# Editing a nanobody against an FeS cluster biogenesis domain-containing protein

The target, an FeS cluster biogenesis domain-containing protein: MIADNIIIMMCITDEATGIIQEMQKEMTPDLYLTLFSGGVGCGAPVIKLEMKPALEDDIIENISGFEIRIRPAIMKFLPDAEILVEDTFWGKKLKVKTVYGCR

The starting binder, a nanobody of 113 residues: DVQLVESGGGLVQPGGSLRLSCAASESSIRFKAIAWYRQGPGEQRELVAVIGFLGDIKYADSVKGRFTISRDNAKNMVYLLMSNLRPEDTAVYYCNREGEDPWGQGTQVTVSS

Folding the sequences together gives this model.
Amino acid sequence: MIADNIIIMMCITDEATGIIQEMQKEMTPDLYLTLFSGGVGCGAPVIKLEMKPALEDDIIENISGFEIRIRPAIMKFLPDAEILVEDTFWGKKLKVKTVYGCR
Amino acid sequence: DVQLVESGGGLVQPGGSLRLSCAASESSIRFKAIAWYRQGPGEQRELVAVIGFLGDIKYADSVKGRFTISRDNAKNMVYLLMSNLRPEDTAVYYCNREGEDPWGQGTQVTVSS
Repeated sequence: MIADNIIIMMCITDEATGIIQEMQKEMTPDLYLTLFSGGVGCGAPVIKLEMKPALEDDIIENISGFEIRIRPAIMKFLPDAEILVEDTFWGKKLKVKTVYGCR
Repeated sequence: DVQLVESGGGLVQPGGSLRLSCAASESSIRFKAIAWYRQGPGEQRELVAVIGFLGDIKYADSVKGRFTISRDNAKNMVYLLMSNLRPEDTAVYYCNREGEDPWGQGTQVTVSS
């Protein structure tokens, strides 16, 4: 049902796919790959993808072959978002780039 | 909320070795970069070593070849193996998650004859 299976038009770069695969090799039975708000920037949530404990109202989607949990409050910001890799001082990290907020 | 505890410091002679430990209370630590810092008497805190989420490692020039950072994700531990210690390595050593608050109390390393 379309209402129960919100179609998420997101893409994941090849480099980000590799990092997600490495994250999922770890045995972390209580942590799940999750899209959530890491704060607010430029009038929109700063969306992040990290391993987090499940919440009961999480929405579960398959995105590019990965099972990803989504906090409901950010669902409306996900269309056309891209999951990519950012080089930071702390090393390579996943970044979620949306069509909203700061780039 | 302090989630990282430093231990393993002590008094050691020049040329000696110590292994510092950084203990975490939960497995989420394995998905973050962990860094060791040190602060000598009257000095600013300085970065010593970083181990990234994917295992990529950086060292300060002053410790390259003498210090080794590693992590054991099964035990939620990060280590700093310090070899060929020198008096200038005397400091309080801290482990920290990507520079974020809070900071632990640290563990004292004293290199003296």

The site has two main patches. On one, the binder's CDR1 and CDR2 loops cover a target helix bearing I19, E22, M23 and E26, along with nearby T28, L31 and M51. On the other, binder residues gather around the target's aromatic loop residues F89 and W90, with its K93 close by.

Residues are numbered sequentially along each chain, not by an antibody scheme. All structures and binding changes here are computed predictions, not laboratory observations. Each round edits the current lead, which at first is the starting binder.

## 1. L54K

What happens when L54K puts a positive charge in CDR2? The design ranks worse, and the edit is dropped. The binder's L54 rests against I19 and E22 on the target helix. Lysine might seem a good partner for that glutamate, but the variant has no reliably predicted pose, so the loss of nonpolar packing is only a possible explanation.

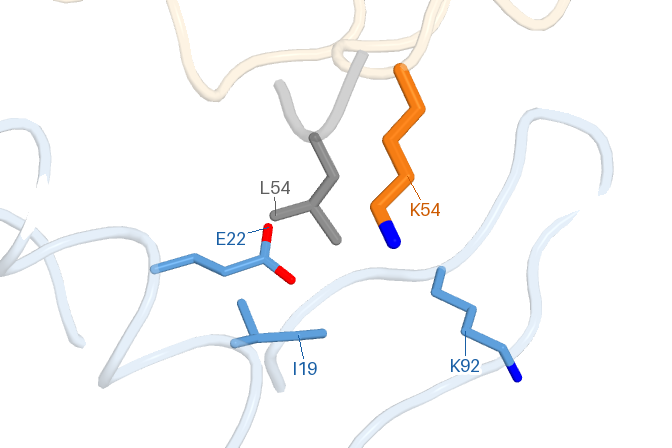
L54K beside target I19, E22 and K92, with the old side chain gray, the new one orange and target residues blue. Dashes in these pictures mark polar contacts in a single prediction; a bond that most other predictions lack is treated as absent in the text.

## 2. F31Y

Does adding a hydroxyl in CDR1 with F31Y matter? The ranking hardly moves, and F31 stays. Phenylalanine lies against target M23, E26, T28, L31 and M51, while tyrosine keeps only the methionines. An aromatic ring against those nonpolar side chains may supply most of what this position needs.

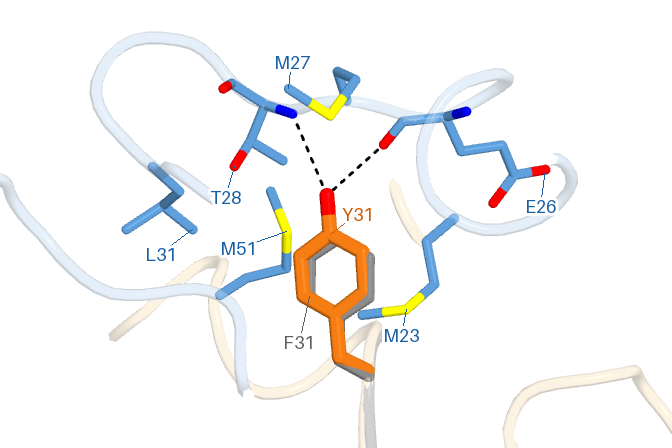
F31Y among target M23, E26, M27, T28, L31 and M51.

## 3. V50L

How does V50L, a longer aliphatic side chain in CDR2, fare? It ranks about level with the current lead and is not kept. Valine touches target W90, and leucine reaches F89 as well. An added contact does not necessarily improve a design.

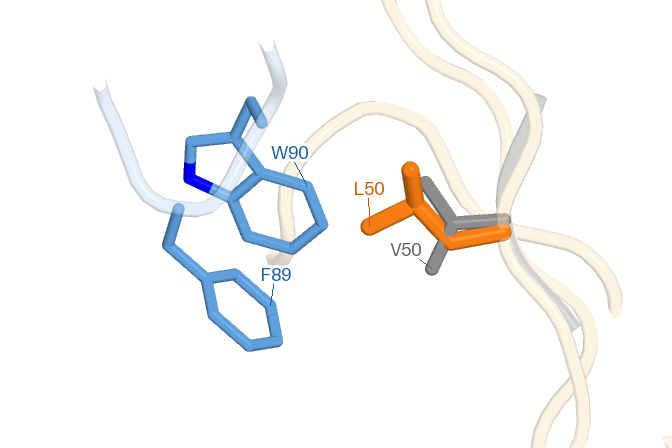
V50L next to target F89 and W90.

## 4. S28N

What comes of S28N, which trades a hydroxyl for an amide in CDR1? The rank is essentially unchanged, so serine remains. Either residue only grazes target L31, which suggests that little is at stake in this swap. The binder's F31 loses its own contact with L31 at no evident cost.

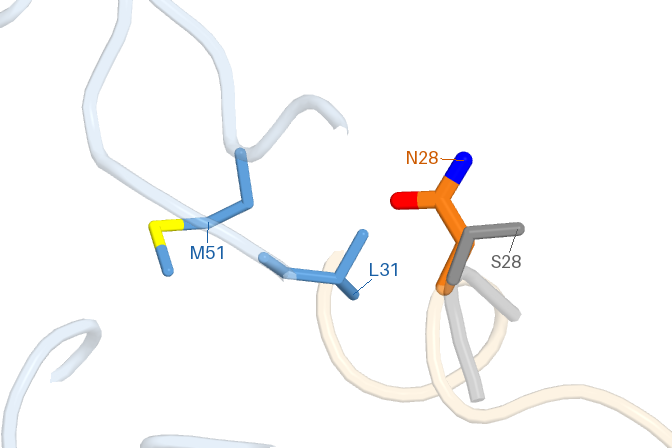
S28N near target L31 and M51.

## 5. G52T

What if G52T gives a CDR2 glycine a side chain? The design ranks far better and becomes the current lead. Glycine scarcely reaches target W90, whereas threonine fits against both W90 and G91, probably filling a gap beside that loop.

Other binder residues gain too: F53 meets target E22, K58 leans on F89, and E98 makes a backbone hydrogen bond to W90. One small side chain seems to help seat the wider interface.

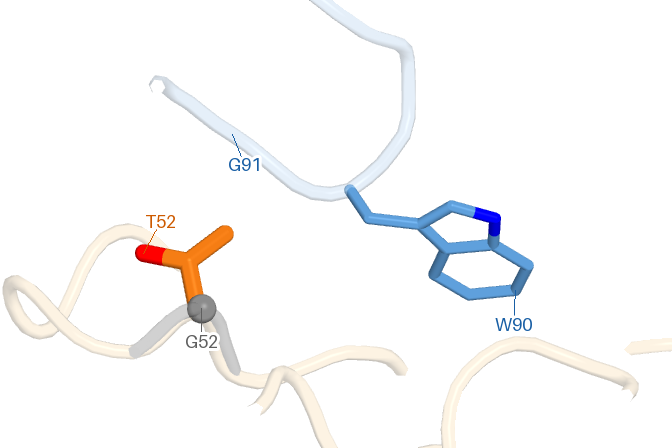
G52T beside target W90 and G91.

## 6. K32Y

With T52 in place, how does K32Y, a ring in place of a charge in CDR1, compare? It ranks better, and the current lead now carries G52T+K32Y. Before the edit, the binder's K32 forms a salt bridge with target E50 but also sits near the positive K93. Tyrosine hydrogen-bonds to E50 and lies against it, plausibly keeping a partner while removing a repulsion.

Nearby, the binder's S27 gains a hydrogen bond to target T28, and its S28 settles against L31. Binder R30 gives up a salt bridge with E26 and a hydrogen bond to the M27 backbone, bonding to the E26 backbone instead, while binder F31 leaves T28.

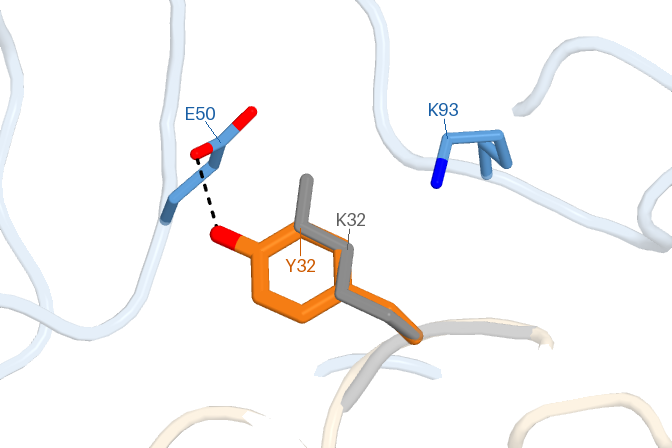
K32Y with target E50 and K93.

## 7. F53N

Where does F53N, a small polar residue in CDR2, leave the design? It ranks far worse, so F53 stays. The ring covers target E22 and M23, while asparagine finds no lasting partner and is probably too short and polar for this helix surface. The hydrogen bond from binder N73 to target E26 also disappears, as do the contacts of binder S27 and S28.

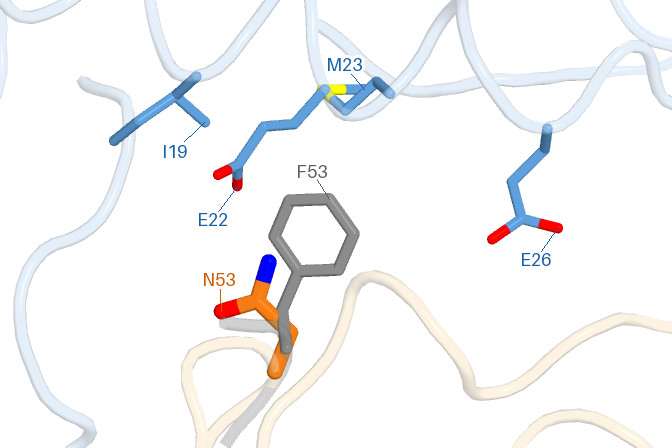
F53N facing target I19, E22, M23 and E26.

## 8. G55R

Does G55R, which adds a long, charged side chain to CDR2, make a difference? The two designs rank about the same, and the current lead stands. Glycine has no stable contact here, and arginine merely brushes target E26, without a salt bridge. Binder N73 gains packing against E26 while binder S28 loses L31. Position 55 appears to be peripheral.

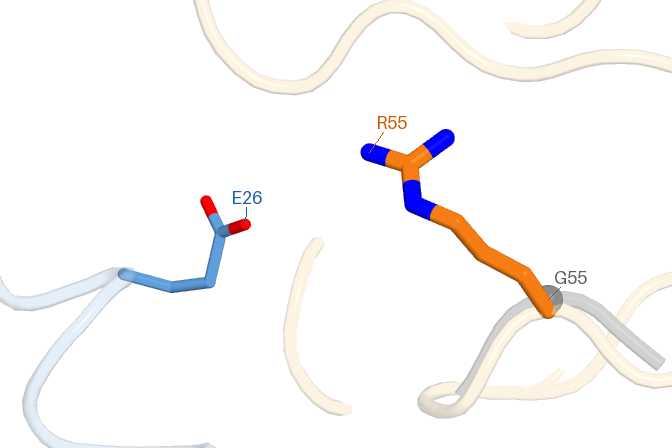
G55R near target E26.

## 9. Y32F

What does removing a CDR1 hydroxyl with Y32F do? The result ranks worse, and tyrosine is retained. Phenylalanine still lies against target E50 but cannot hydrogen-bond to it. The contacts that binder S27, S28 and R30 gained in round 6 also go, although R30 recovers its salt bridge with target E26. Tyrosine thus seems to offer more than the removal of lysine's charge.

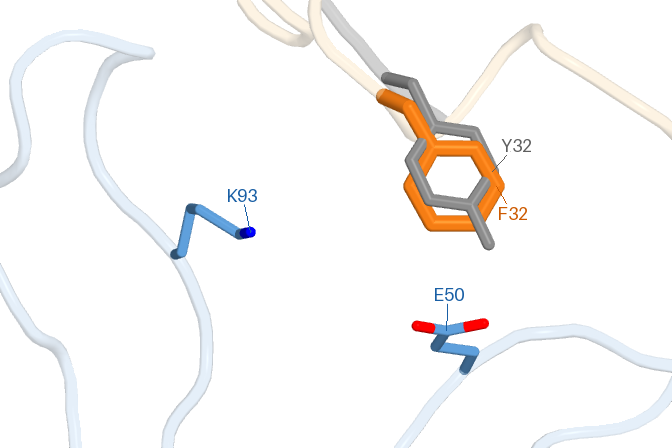
Y32F beside target E50 and K93.

## 10. A33G

How much changes when A33G takes a methyl group out of CDR1? The design ranks far worse and is set aside. Alanine presses on target W90, and glycine makes no persistent contact. The contacts gained in round 6 vanish as well. Glycine may both leave a hole beside the tryptophan and loosen the binder's backbone.

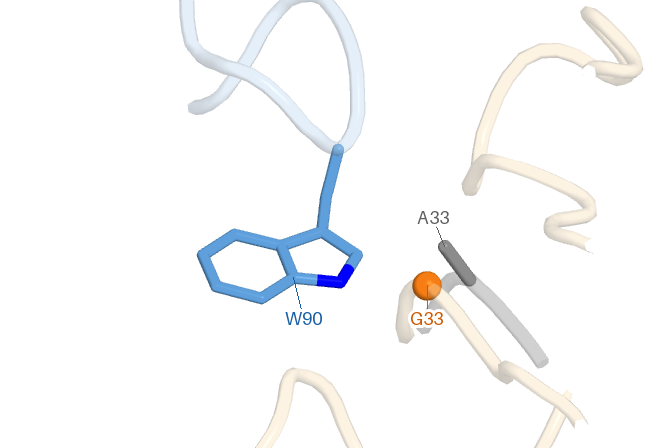
A33G next to target W90.

## 11. Y32Q

How does a flexible amide do in CDR1, with Y32Q? It ranks worse than the current lead, which keeps Y32. Glutamine can donate hydrogen bonds, yet it holds neither target E50 nor any other partner steadily. Binder S28 and R30 lose packing too. Together with round 9, this suggests that the ring and hydroxyl work as a pair, one positioning the other.

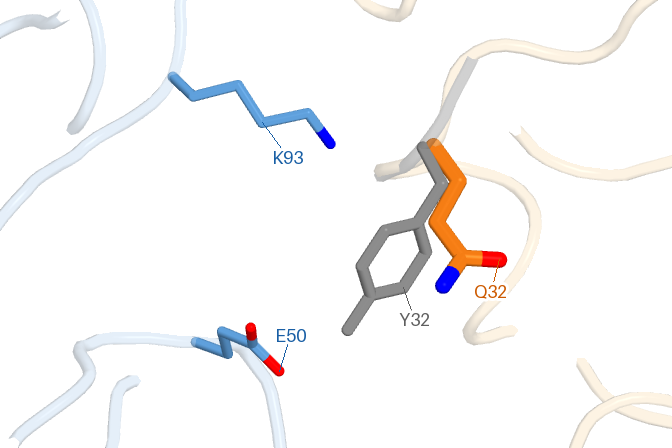
Y32Q with target E50 and K93.

## 12. E98M

What follows when E98M makes a CDR3 residue neutral? This variant ranks far worse and is discarded. The binder's E98 lies against target W90, makes a backbone hydrogen bond to it and forms a salt bridge with K93. Methionine has similar reach but no charge, so losing that bridge is a likely cause, though the new pose is too uncertain to inspect.

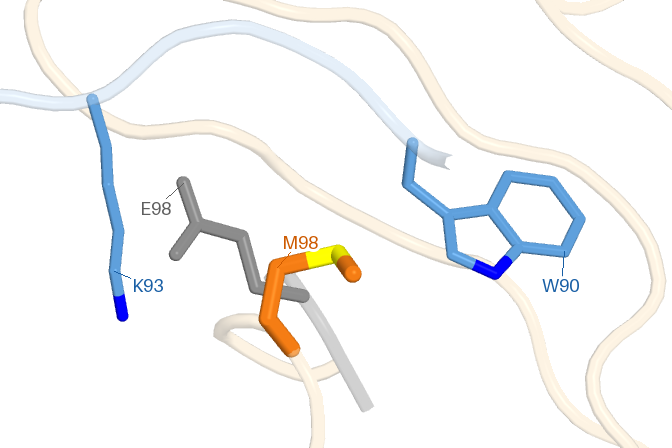
E98M near target W90 and K93.

## 13. L54H

And L54H, which brings a polar ring into CDR2? It ranks far worse, leaving leucine in place. In the current lead, L54 rests on target E22; histidine only skims K92, and the binder shifts. The new pose brings binder R97 near the like-charged target K48 and loses the CDR1 contacts gained in round 6. Leucine may help hold the binder's position on the helix.

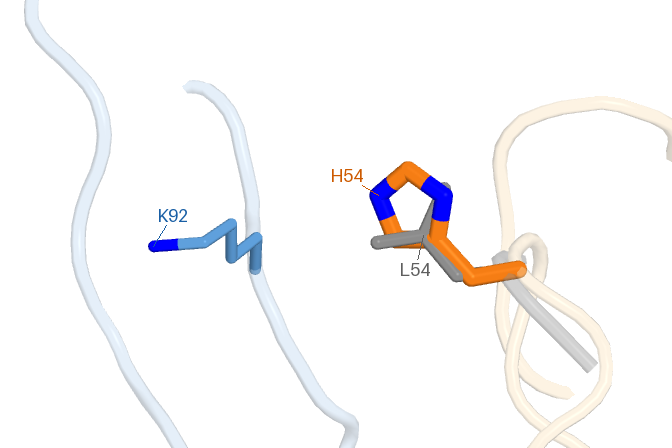
L54H near target K92, with the old binder laid onto the new pose.

## 14. F53I

What is the effect of F53I, an aliphatic residue in place of an aromatic one in CDR2? The design ranks far worse, and the edit is dropped. Isoleucine keeps target M23 but loses E22. The pose moves, taking binder F31 off target E26 and bringing binder R97 near K48. Since asparagine also does poorly, the broad, flat ring seems to matter beyond hydrophobicity alone.

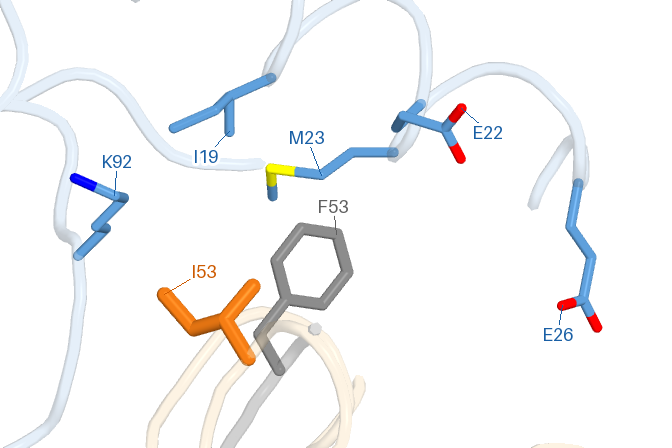
F53I among target I19, E22, M23, E26 and K92.

## 15. E98D

How does E98D, the same charge on a shorter CDR3 side chain, compare? It ranks far worse, so glutamate stays. Aspartate preserves the salt bridge with target K93 but loses both the packing and the backbone hydrogen bond with W90. New salt bridges from binder R97 and E100 to target E50 and K48, respectively, do not compensate. Charge alone appears insufficient.

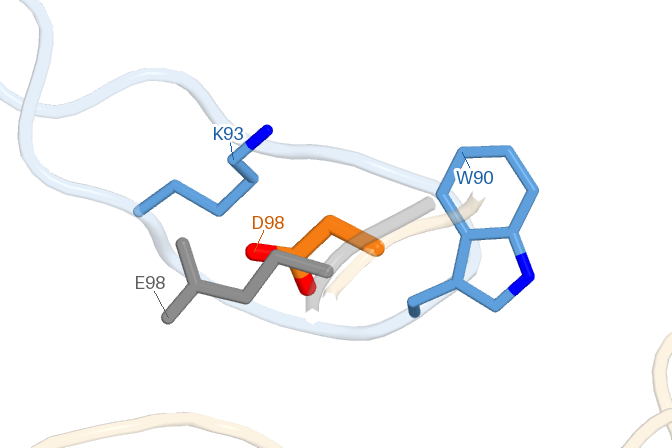
E98D with target W90 and K93, the old binder laid onto the new pose.

## 16. E98L

What about a branched, nonpolar residue at that CDR3 position, with E98L? The variant ranks far worse and is not carried forward. No dependable pose emerges to show whether leucine keeps glutamate's contact with target W90, and it cannot form a salt bridge with K93. All three replacements fit a need for both reach and negative charge.

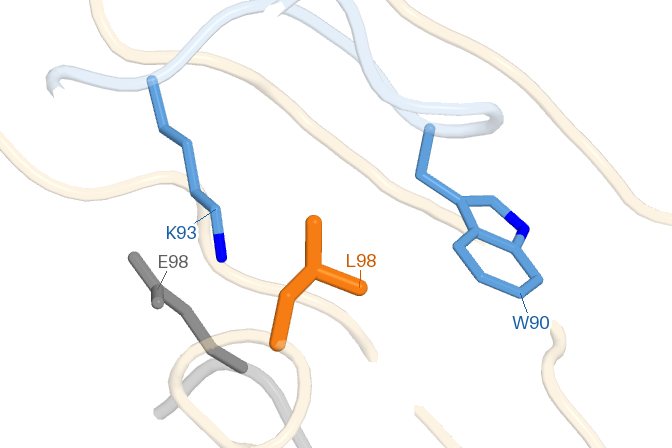
E98L beside target W90 and K93.

## 17. F31R

Where does F31R, a positive charge in CDR1, place the design? It ranks far worse, and F31 remains. Arginine still touches target M23 and M51 and adds a salt bridge with E26, but it gives up the ring's packing on E26 and L31. The contacts gained in round 6 are also lost. Given tyrosine's neutral result earlier, this largely nonpolar patch seems to prefer a ring to a charge.

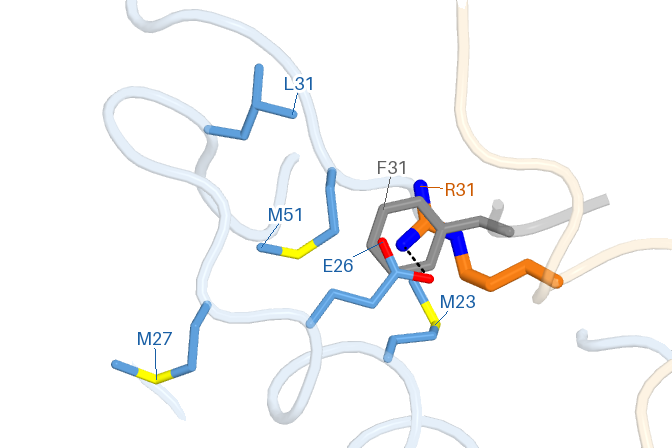
F31R among target M23, E26, M27, L31 and M51.

## 18. L54R

What does L54R do in CDR2? The design ranks far worse, and the current lead is unchanged. Leucine's packing on target E22 gives way to a salt bridge with it and contact with I19, so the local contacts do not explain the drop. The cost may lie elsewhere, in the lost hydrogen bonds from binder S27 to target T28 and from binder R30 and N73 to E26.

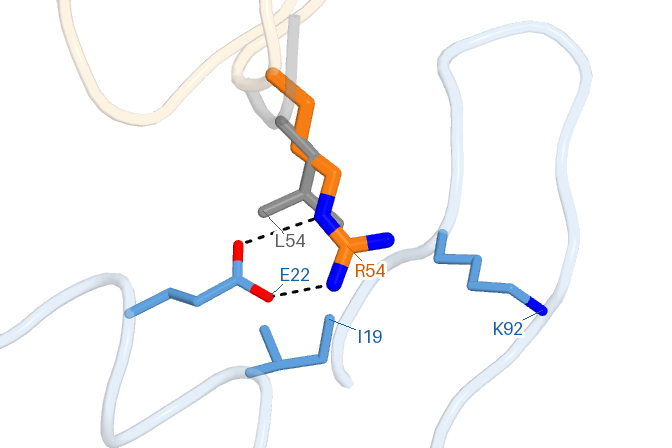
L54R beside target I19, E22 and K92.

## What this target wants from a binder

The best design carries G52T+K32Y. It ranks far better than the start, and its interface is predicted with confidence.

Its sequence: DVQLVESGGGLVQPGGSLRLSCAASESSIRFYAIAWYRQGPGEQRELVAVITFLGDIKYADSVKGRFTISRDNAKNMVYLLMSNLRPEDTAVYYCNREGEDPWGQGTQVTVSS

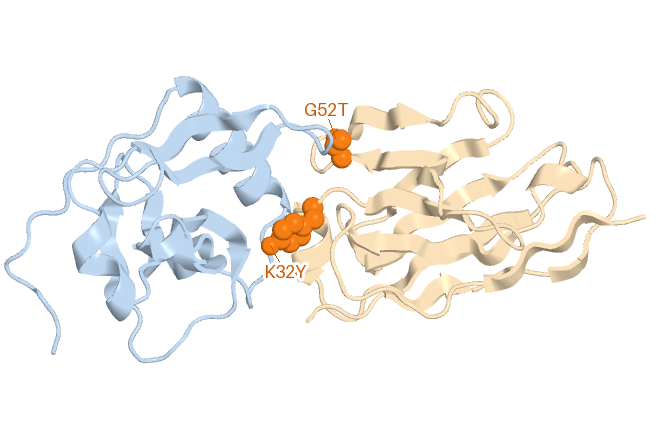
The final complex, with the target pale blue, the binder pale orange and the side chains of G52T+K32Y as orange spheres.

Around the target's F89, W90 and G91, the predictions favor a close fit. The binder's A33 supplies a methyl group and T52 a compact branched side chain, while A35, L47, V50 and K58 complete the surface. Binder position 98 does best with glutamate, which reaches both target W90 and K93.

Along the target helix, the predictions favor an aromatic ring at binder position 31, phenylalanine at 53 and leucine at 54. Opposite target E50, they prefer tyrosine at binder position 32, where it packs and hydrogen-bonds without placing a positive charge near K93.

The modelled results argue against glycine at binder position 33, a shorter or uncharged residue at 98, and loss of the ring at 53. They also discourage replacing the nonpolar side chains at 31 and 54 with positive ones, even when a target glutamate offers a salt bridge.